# A helical minibinder on a phenylacetic acid degradation protein

The target, a bacterial phenylacetic acid degradation protein: MKLEEQIDQALATLLPGHLGIRIEKASPEEVVGSLIVEERLCTYGGILHGGSVMALADTLGGVGAFLNLPPDRRTSTVESKTNFVRAAKIGTKVTATSRLMNKGRTLTLWQTEVRDAEGNLLALVSQTQMVVPA

The starting design, a 74-residue minibinder: SRREEAERTAEKAKTDPEAAIALMARFTKAIQDRDEEFLEELVSSPVIQAYYARFRHLAGIFDRAQRLLRELQQ

In silico complex, binder last:
């Protein structure tokens, strides 16, 4: 089973699985994931909830950070900042690409671009993951 | 056997995050399938017990498997 499928399986009964997040690529340097905008992920007006966008980005940065650490350490989100640029409507496939911007001893910094199927930027996320003792 | 492969995965997972993910995936699948036989094999394995005792931050999935197994056996 490919790594991406194993990640999807590991998360299937947790928040990312409940949101329909799928990992399309996973590596220590880049994580790509997607979701389909279903009504249950929306706020009023059939618009993808900003919290759903943030959960997608947080999942990808968390996966990336996990892949950069030995298992006797854990990673935790210290800060995540989202700039929302454009709404995503119900029925849209949303794809997020998270890239490692800097890896230090105690921190990894991730930048995630969230886009619709036409390539329009929906959100830009900067996320800091901190290495903590297990 | 499924148990032996899971135990080998747990050994690799001590140093390899991909193996740690693979072990979590095996547990989640057993839980989703409500696979009583495999759940019992996983939770009763001394090798896997030792792994999650050492890597307690990852042990949530093991605890879930134990709870489900108890429910299935009642």
């Amino acid at each position: 089973m490919k790594l991406e499928e194993q990640i999807d399986q590991a998360l299937a009964t947790l928040l990312p699985g409940h949101l329909g997040i799928r990992i399309e690529k996973a590596s220590p340097e880049e994580v790509v994931g997607s979701l389909i905008v279903e009504e249950r992920l929306c706020t009023y007006g059939g618009i993808l909830h900003g919290g759903s966008v943030m959960a997608l980005a947080d999942t990808l940065g968390g996966v990336g950070a996990f892949l950069n650490l030995p298992p006797d350490r854990r990673t935790s989100t210290v800060e995540s900042k989202t700039n929302f640029v454009r709404a995503a409507k119900i029925g849209t496939k949303v794809t997020a690409t998270s890239r490692l911007m800097n890896k230090g001893r105690t921190l990894t910094l991730w930048q995630t671009e969230v886009r619709d199927a036409e390539g329009n930027l929906l959100a830009l996320v900067s996320q800091t993951q901190m290495v903590v003792p297990a | 056997s499924r148990r032996e492969e899971a135990e080998r995965t747990a050994e690799k997972a001590k140093t390899d995050p991909e193996a740690a993910i693979a072990l979590m995936a095996r547990f989640t699948k057993a839980i989703q399938d409500r696979d009583e036989e495999f759940l019992e094999e996983l939770v009763s394995s001394p090798v896997i017990q030792a792994y999650y005792a050492r890597f307690r931050h990852l042990a949530g999935i093991f605890d879930r498997a134990q709870r489900l197994l108890r429910e299935l056996q009642q």

The site on the target comprised a helix running through Leu3, Gln6, Ile7, Gln9 and Ala10, the adjoining Thr13, a hydrophobic patch at Phe66 and Leu67, and a stretch from Pro71 to Arg74 together with Ala134. The binder's second helix lay across the target helix and the patch, while its fifth helix and a nearby loop reached the rest.

All structures and effects on binding described here are a model's predictions, presumably reasonable but not measured. Each round altered the current lead, initially the starting design, and was compared with it.

## The second helix and the loop at position 55

Round 1 made the change Ile21Leu, and predicted affinity fell sharply. Ile21, in the binder's second helix, had rested against target Gln6, Ile7 and Phe66. Leucine kept Ile7 and Phe66 but lost Gln6. Since the two side chains are isomers, the difference probably lay in shape, with isoleucine's branch near the backbone fitting this surface more closely.

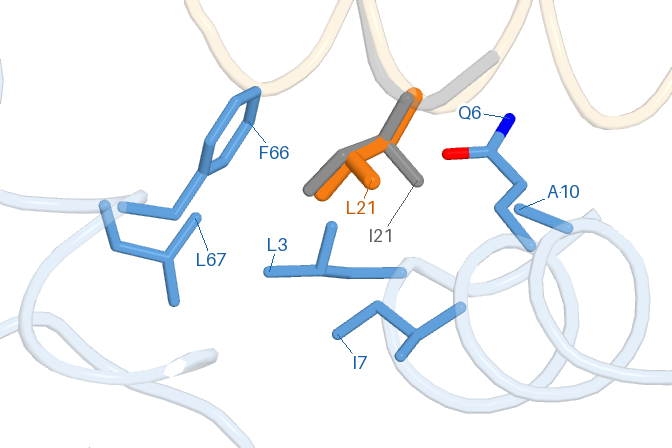
Ile21Leu near target Gln6, Ile7 and Phe66, with the old side chain gray, the new one orange and target residues blue. Dashes in these pictures mark polar contacts in a single prediction; the text goes by what most predictions agree on, which may be fewer bonds.

Phe55Leu, in round 2, was predicted to be strongly deleterious. The binder's loop residue Phe55 had lain against target Pro71 and Asp72, and with leucine the model could no longer place the binder reliably. A flat ring may suit this spot better than a branched aliphatic group.

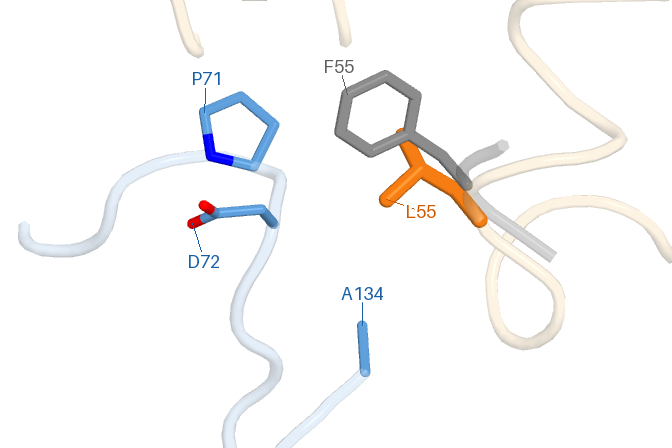
Phe55Leu, superimposed on the earlier design's pose, beside target Pro71, Asp72 and Ala134.

In round 3, Pro17Asp caused the modelled interface to deteriorate severely. Pro17, early in the binder's second helix, had sat on target Phe66 and Leu67, whereas the variant had no dependable binding pose. A carboxylate would be costly to bury on these nonpolar residues, and proline's backbone constraint was also gone.

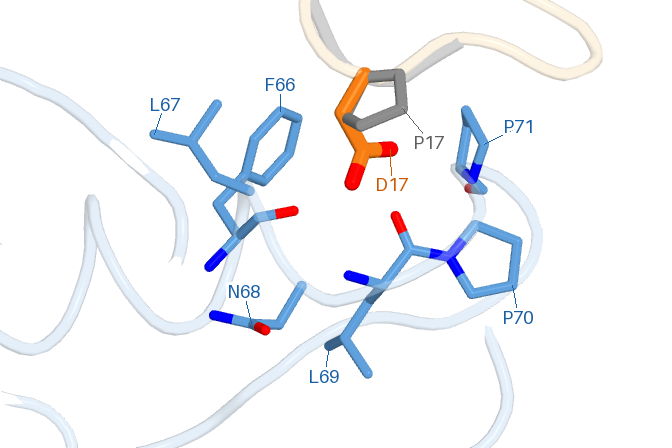
Pro17Asp, superimposed on the earlier design's pose, near target Phe66, Leu67 and Leu69.

Round 4 introduced Ala25Ile, which was expected to reduce affinity greatly. The binder's Ala25 had nestled among target Gln6, Gln9 and Ala10, and isoleucine left the docking uncertain. The two helices probably approached too closely here to admit much more than a methyl group.

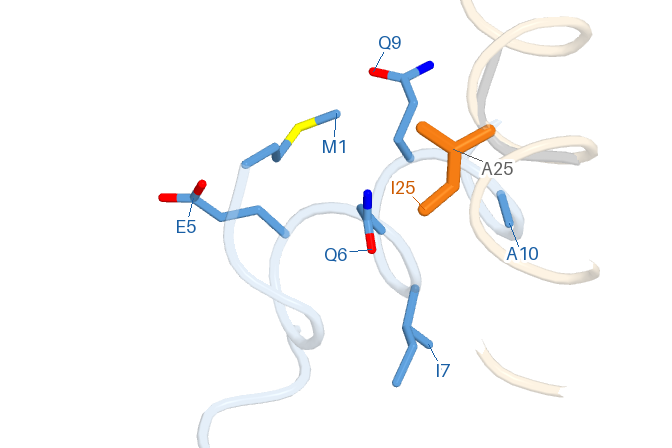
Ala25Ile, superimposed on the earlier design's pose, facing target Gln6, Gln9 and Ala10.

With Lys14Ile + Ala25Trp in round 5, predicted affinity dropped steeply. Lys14, in the binder's first helix, had only grazed target Pro71, while tryptophan took alanine's place against the target helix. No reliable pose emerged. Crowding at position 25 would agree with round 4, although the two changes were not separated.

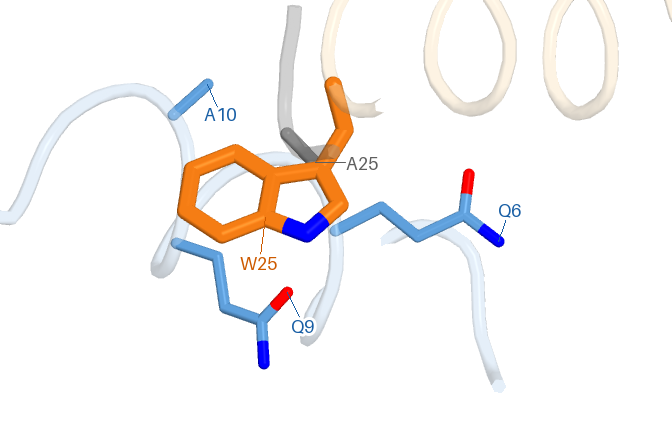
Ala25Trp with target Gln6, Gln9 and Ala10.

## Contacts with the target helix and Phe66

Round 6 tested Glu18Ala, and the modelled interface improved. Glu18, in the binder's second helix, had pressed against target Leu3, whereas alanine only brushed Leu3 and Gln6. Removing a charge from beside a hydrophobic residue may have outweighed the lost packing, and alanine also favors helices. This variant became the current lead.

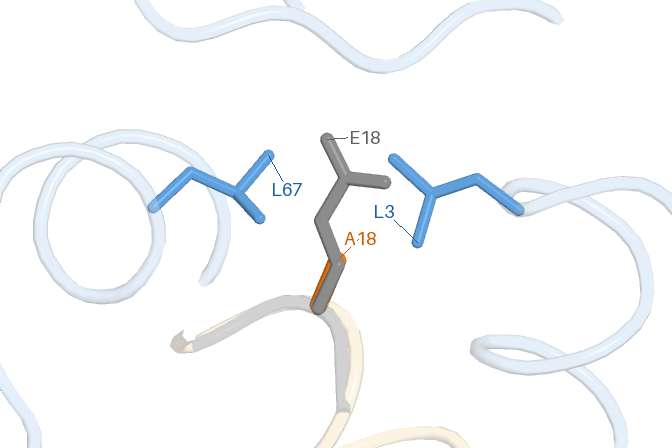
Glu18Ala near target Leu3 and Leu67.

Pro17Leu followed in round 7 and was predicted to be highly deleterious. Where the binder's proline had covered target Phe66 and Leu67, leucine gave no trustworthy arrangement. Hydrophobicity alone was thus insufficient, suggesting that the compact ring or its hold on the backbone mattered.

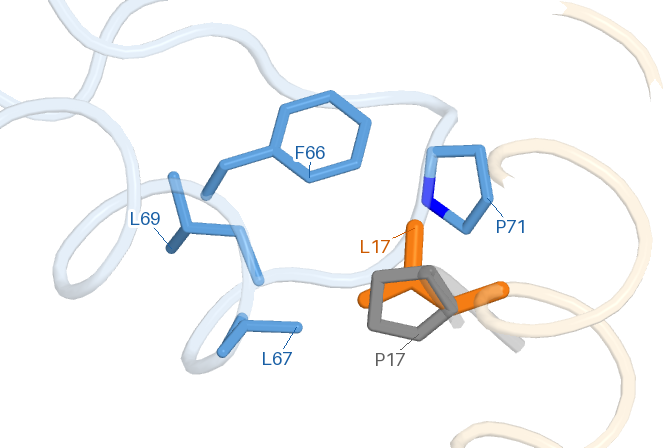
Pro17Leu, superimposed on the earlier design's pose, near target Phe66, Leu67 and Leu69.

Round 8 combined Leu58Gln + Arg64Val in the binder's fifth helix, and predicted affinity fell a long way. Leu58 had leaned on target Phe66, which glutamine scarcely reached. Arg64 had formed a hydrogen bond with target Thr13, which valine's side chain cannot do, and valine kept no stable target contact. Either loss, or both, could have been responsible.

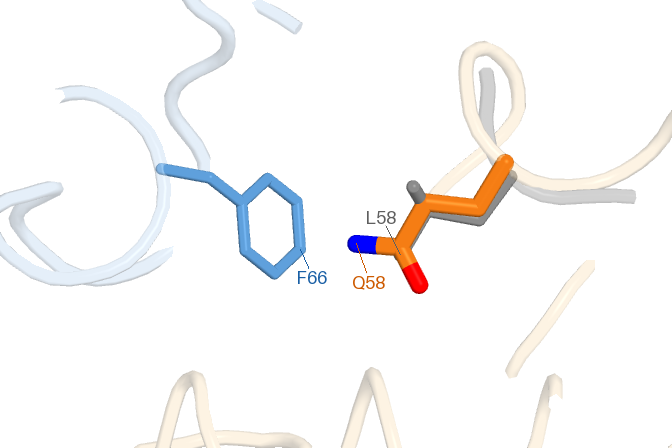
Leu58Gln beside target Phe66.

In round 9, Ile21Met + Ala25Phe was expected to reduce affinity substantially. The original binder residues had together engaged target Gln6, Ile7, Gln9, Ala10 and Phe66, but the variant could not be docked with confidence. Methionine lacks isoleucine's branch and phenylalanine is far bulkier than alanine, so both were plausible causes.

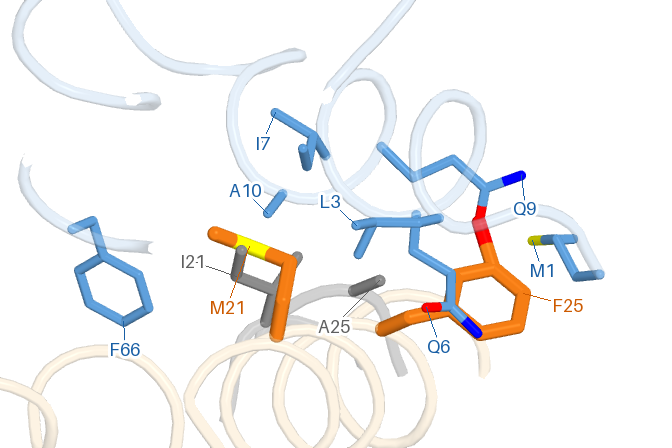
Ile21Met + Ala25Phe among target Gln6, Ile7, Gln9, Ala10 and Phe66.

## The Asp72 loop and the periphery

Phe55His, the change in round 10, was predicted to be beneficial. In the current lead, the binder's Phe55 lay against target Asp72. Histidine touched it only lightly, and the binder's Thr15 gained a contact with target Pro71. Histidine retains the flat ring that leucine lacked but is more polar than phenylalanine, which may suit an acidic neighbor. The change was carried forward alongside Glu18Ala.

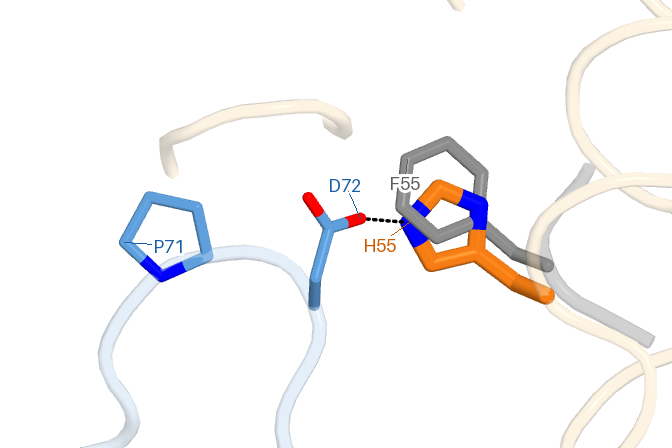
Phe55His beside target Pro71 and Asp72.

Round 11 paired Met24Ala + Glu41Gln, and the modelled interface deteriorated. Met24, in the binder's second helix, had skimmed target Ala10 and Phe66, while alanine retained only the faint contact with Ala10. Position 41, in the third helix, made no lasting target contact in either form. Lost nonpolar filling near Phe66 was a possible cause, but neither change was tested alone.

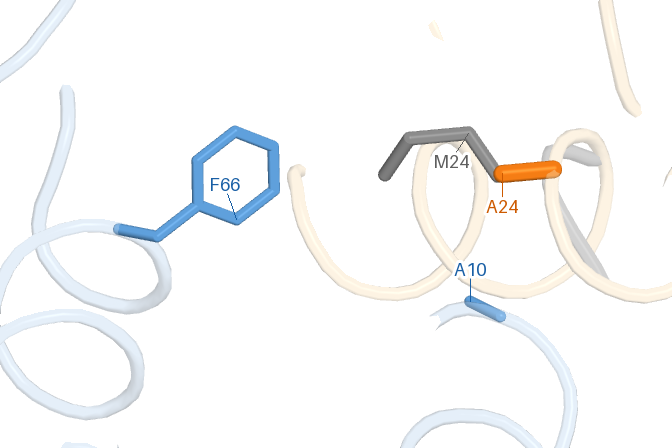
Met24Ala near target Ala10 and Phe66.

Ala20Arg in round 12 was predicted to be neutral. Like alanine, arginine at this position in the binder's second helix rested on target Phe66, presumably through its hydrocarbon stem. The contact between binder Thr15 and target Pro71 disappeared without an evident net cost. The current lead kept Ala20.

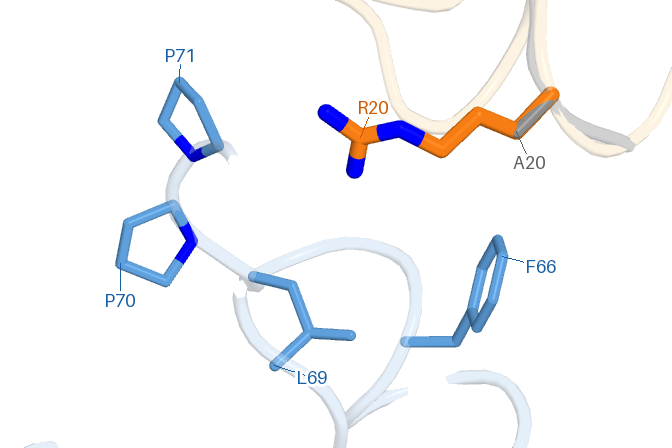
Ala20Arg with target Phe66, Leu69, Pro70 and Pro71.

Round 13 brought Arg26Ile + Ile61Val, a pair expected to enhance affinity. Neither binder position, in the second and fifth helices respectively, held a consistent target contact before or after, so contacts did not explain the result. An effect on the binder's own packing was conceivable. Both changes entered the current lead, their separate contributions unknown.

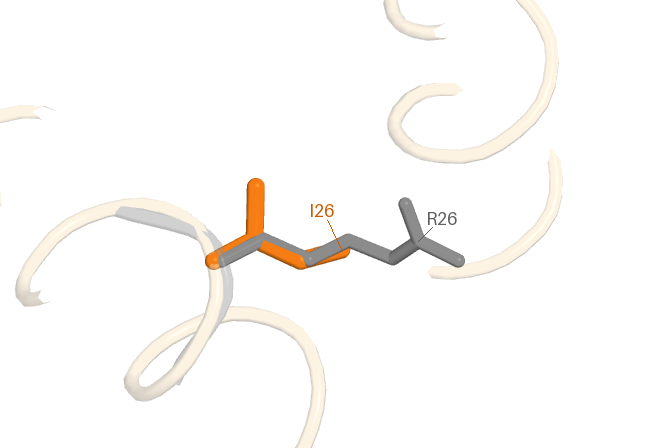
Arg26Ile, with no target residue near enough to be drawn.

## Around the Phe66 patch

After Leu58Arg in round 14, predicted affinity was essentially unchanged. Arginine in the binder's fifth helix preserved the packing against target Phe66 that leucine had supplied and glutamine had largely lost. Its longer nonpolar stem may have substituted for leucine while the charge remained in solvent. Leu58 stayed in the current lead.

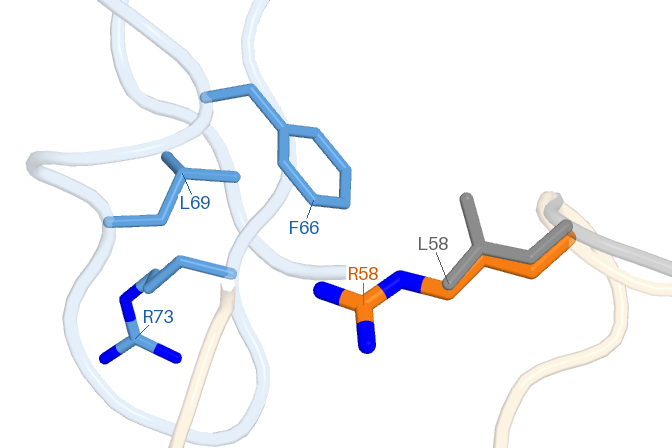
Leu58Arg near target Phe66, Leu69 and Arg73.

Round 15 examined Ala20Asn, which was predicted to be deleterious. Asparagine still met target Phe66, and the binder's Ile21 even gained a contact with target Leu3. Unlike alanine or arginine, however, asparagine holds a polar group close to the backbone and is a poor helix former. Either property could have offset the added contact.

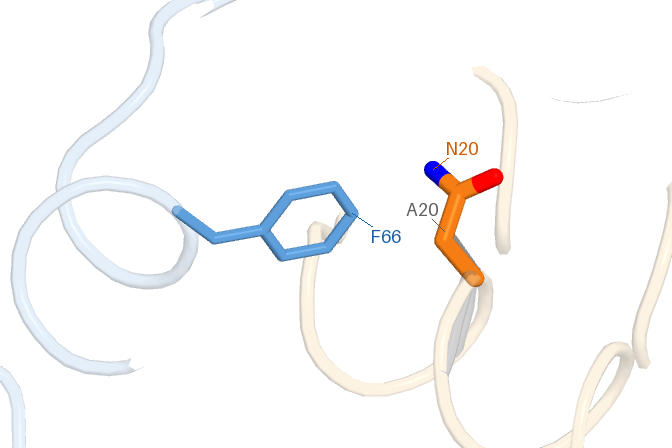
Ala20Asn against target Phe66.

With Pro17Val + Lys29Leu in round 16, the modelled interface deteriorated markedly. Valine kept the binder's contacts with target Phe66 and Leu67 and added Leu69. Further along the second helix, leucine lay against target Gln9 as lysine had. The contacts offered no explanation, and although earlier rounds cast suspicion on losing proline, Lys29Leu could have contributed.

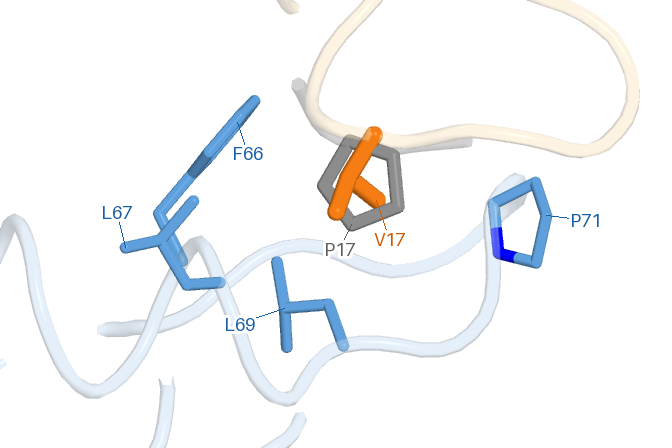
Pro17Val with target Phe66, Leu67, Leu69 and Pro71.

Round 17 tested Pro17Ala, and predicted affinity fell heavily. The binder's alanine touched target Phe66 and Leu67, just as proline had. Because even a small nonpolar replacement fared poorly, the likeliest reading was that proline's ring provided a close fit, rigidity near the start of the helix, or both.

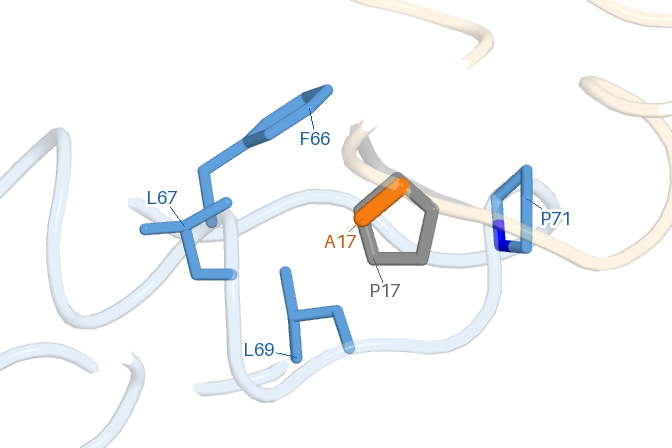
Pro17Ala with target Phe66, Leu67, Leu69 and Pro71.

## The assembled interface

The best design was the lead from round 13, carrying Glu18Ala + Arg26Ile + Phe55His + Ile61Val: SRREEAERTAEKAKTDPAAAIALMAIFTKAIQDRDEEFLEELVSSPVIQAYYARHRHLAGVFDRAQRLLRELQQ

Its modelled interface was greatly improved over the start and was predicted with confidence. It included a salt bridge between binder Arg54 and target Asp72 that the starting model had lacked.

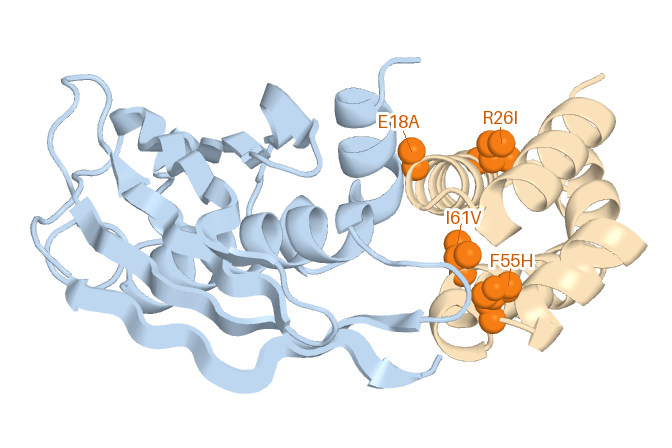
The whole final complex, with the target pale blue, the binder pale orange and side chains that differ from the start as orange spheres.

## What the target wants from a binder

The predictions favored a closely fitted second helix: proline at binder position 17 on target Phe66 and Leu67, isoleucine at 21 against target Gln6, Ile7 and Phe66, and alanine at 25 against the target helix. Beside Phe66, binder position 20 accepted alanine or arginine and position 58 leucine or arginine, suggesting a need for a nonpolar stem.

At the margins, the model preferred alanine to glutamate at binder position 18, near target Leu3, and histidine at 55, near target Asp72. It also favored Ile26 and Val61 as a pair. Binder Gln32 and Arg64 formed hydrogen bonds with target Gln9 and Thr13 respectively, and binder His57 rested on target Arg74 and Ala134. These contacts and the Arg54 salt bridge seemed worth preserving, though none was tested alone.

The predictions argued against replacing binder Pro17 or Ile21, adding bulk at 25, and placing asparagine at 20 or leucine at 55. On this surface, shape and side-chain chemistry appeared to be better guides than added contact.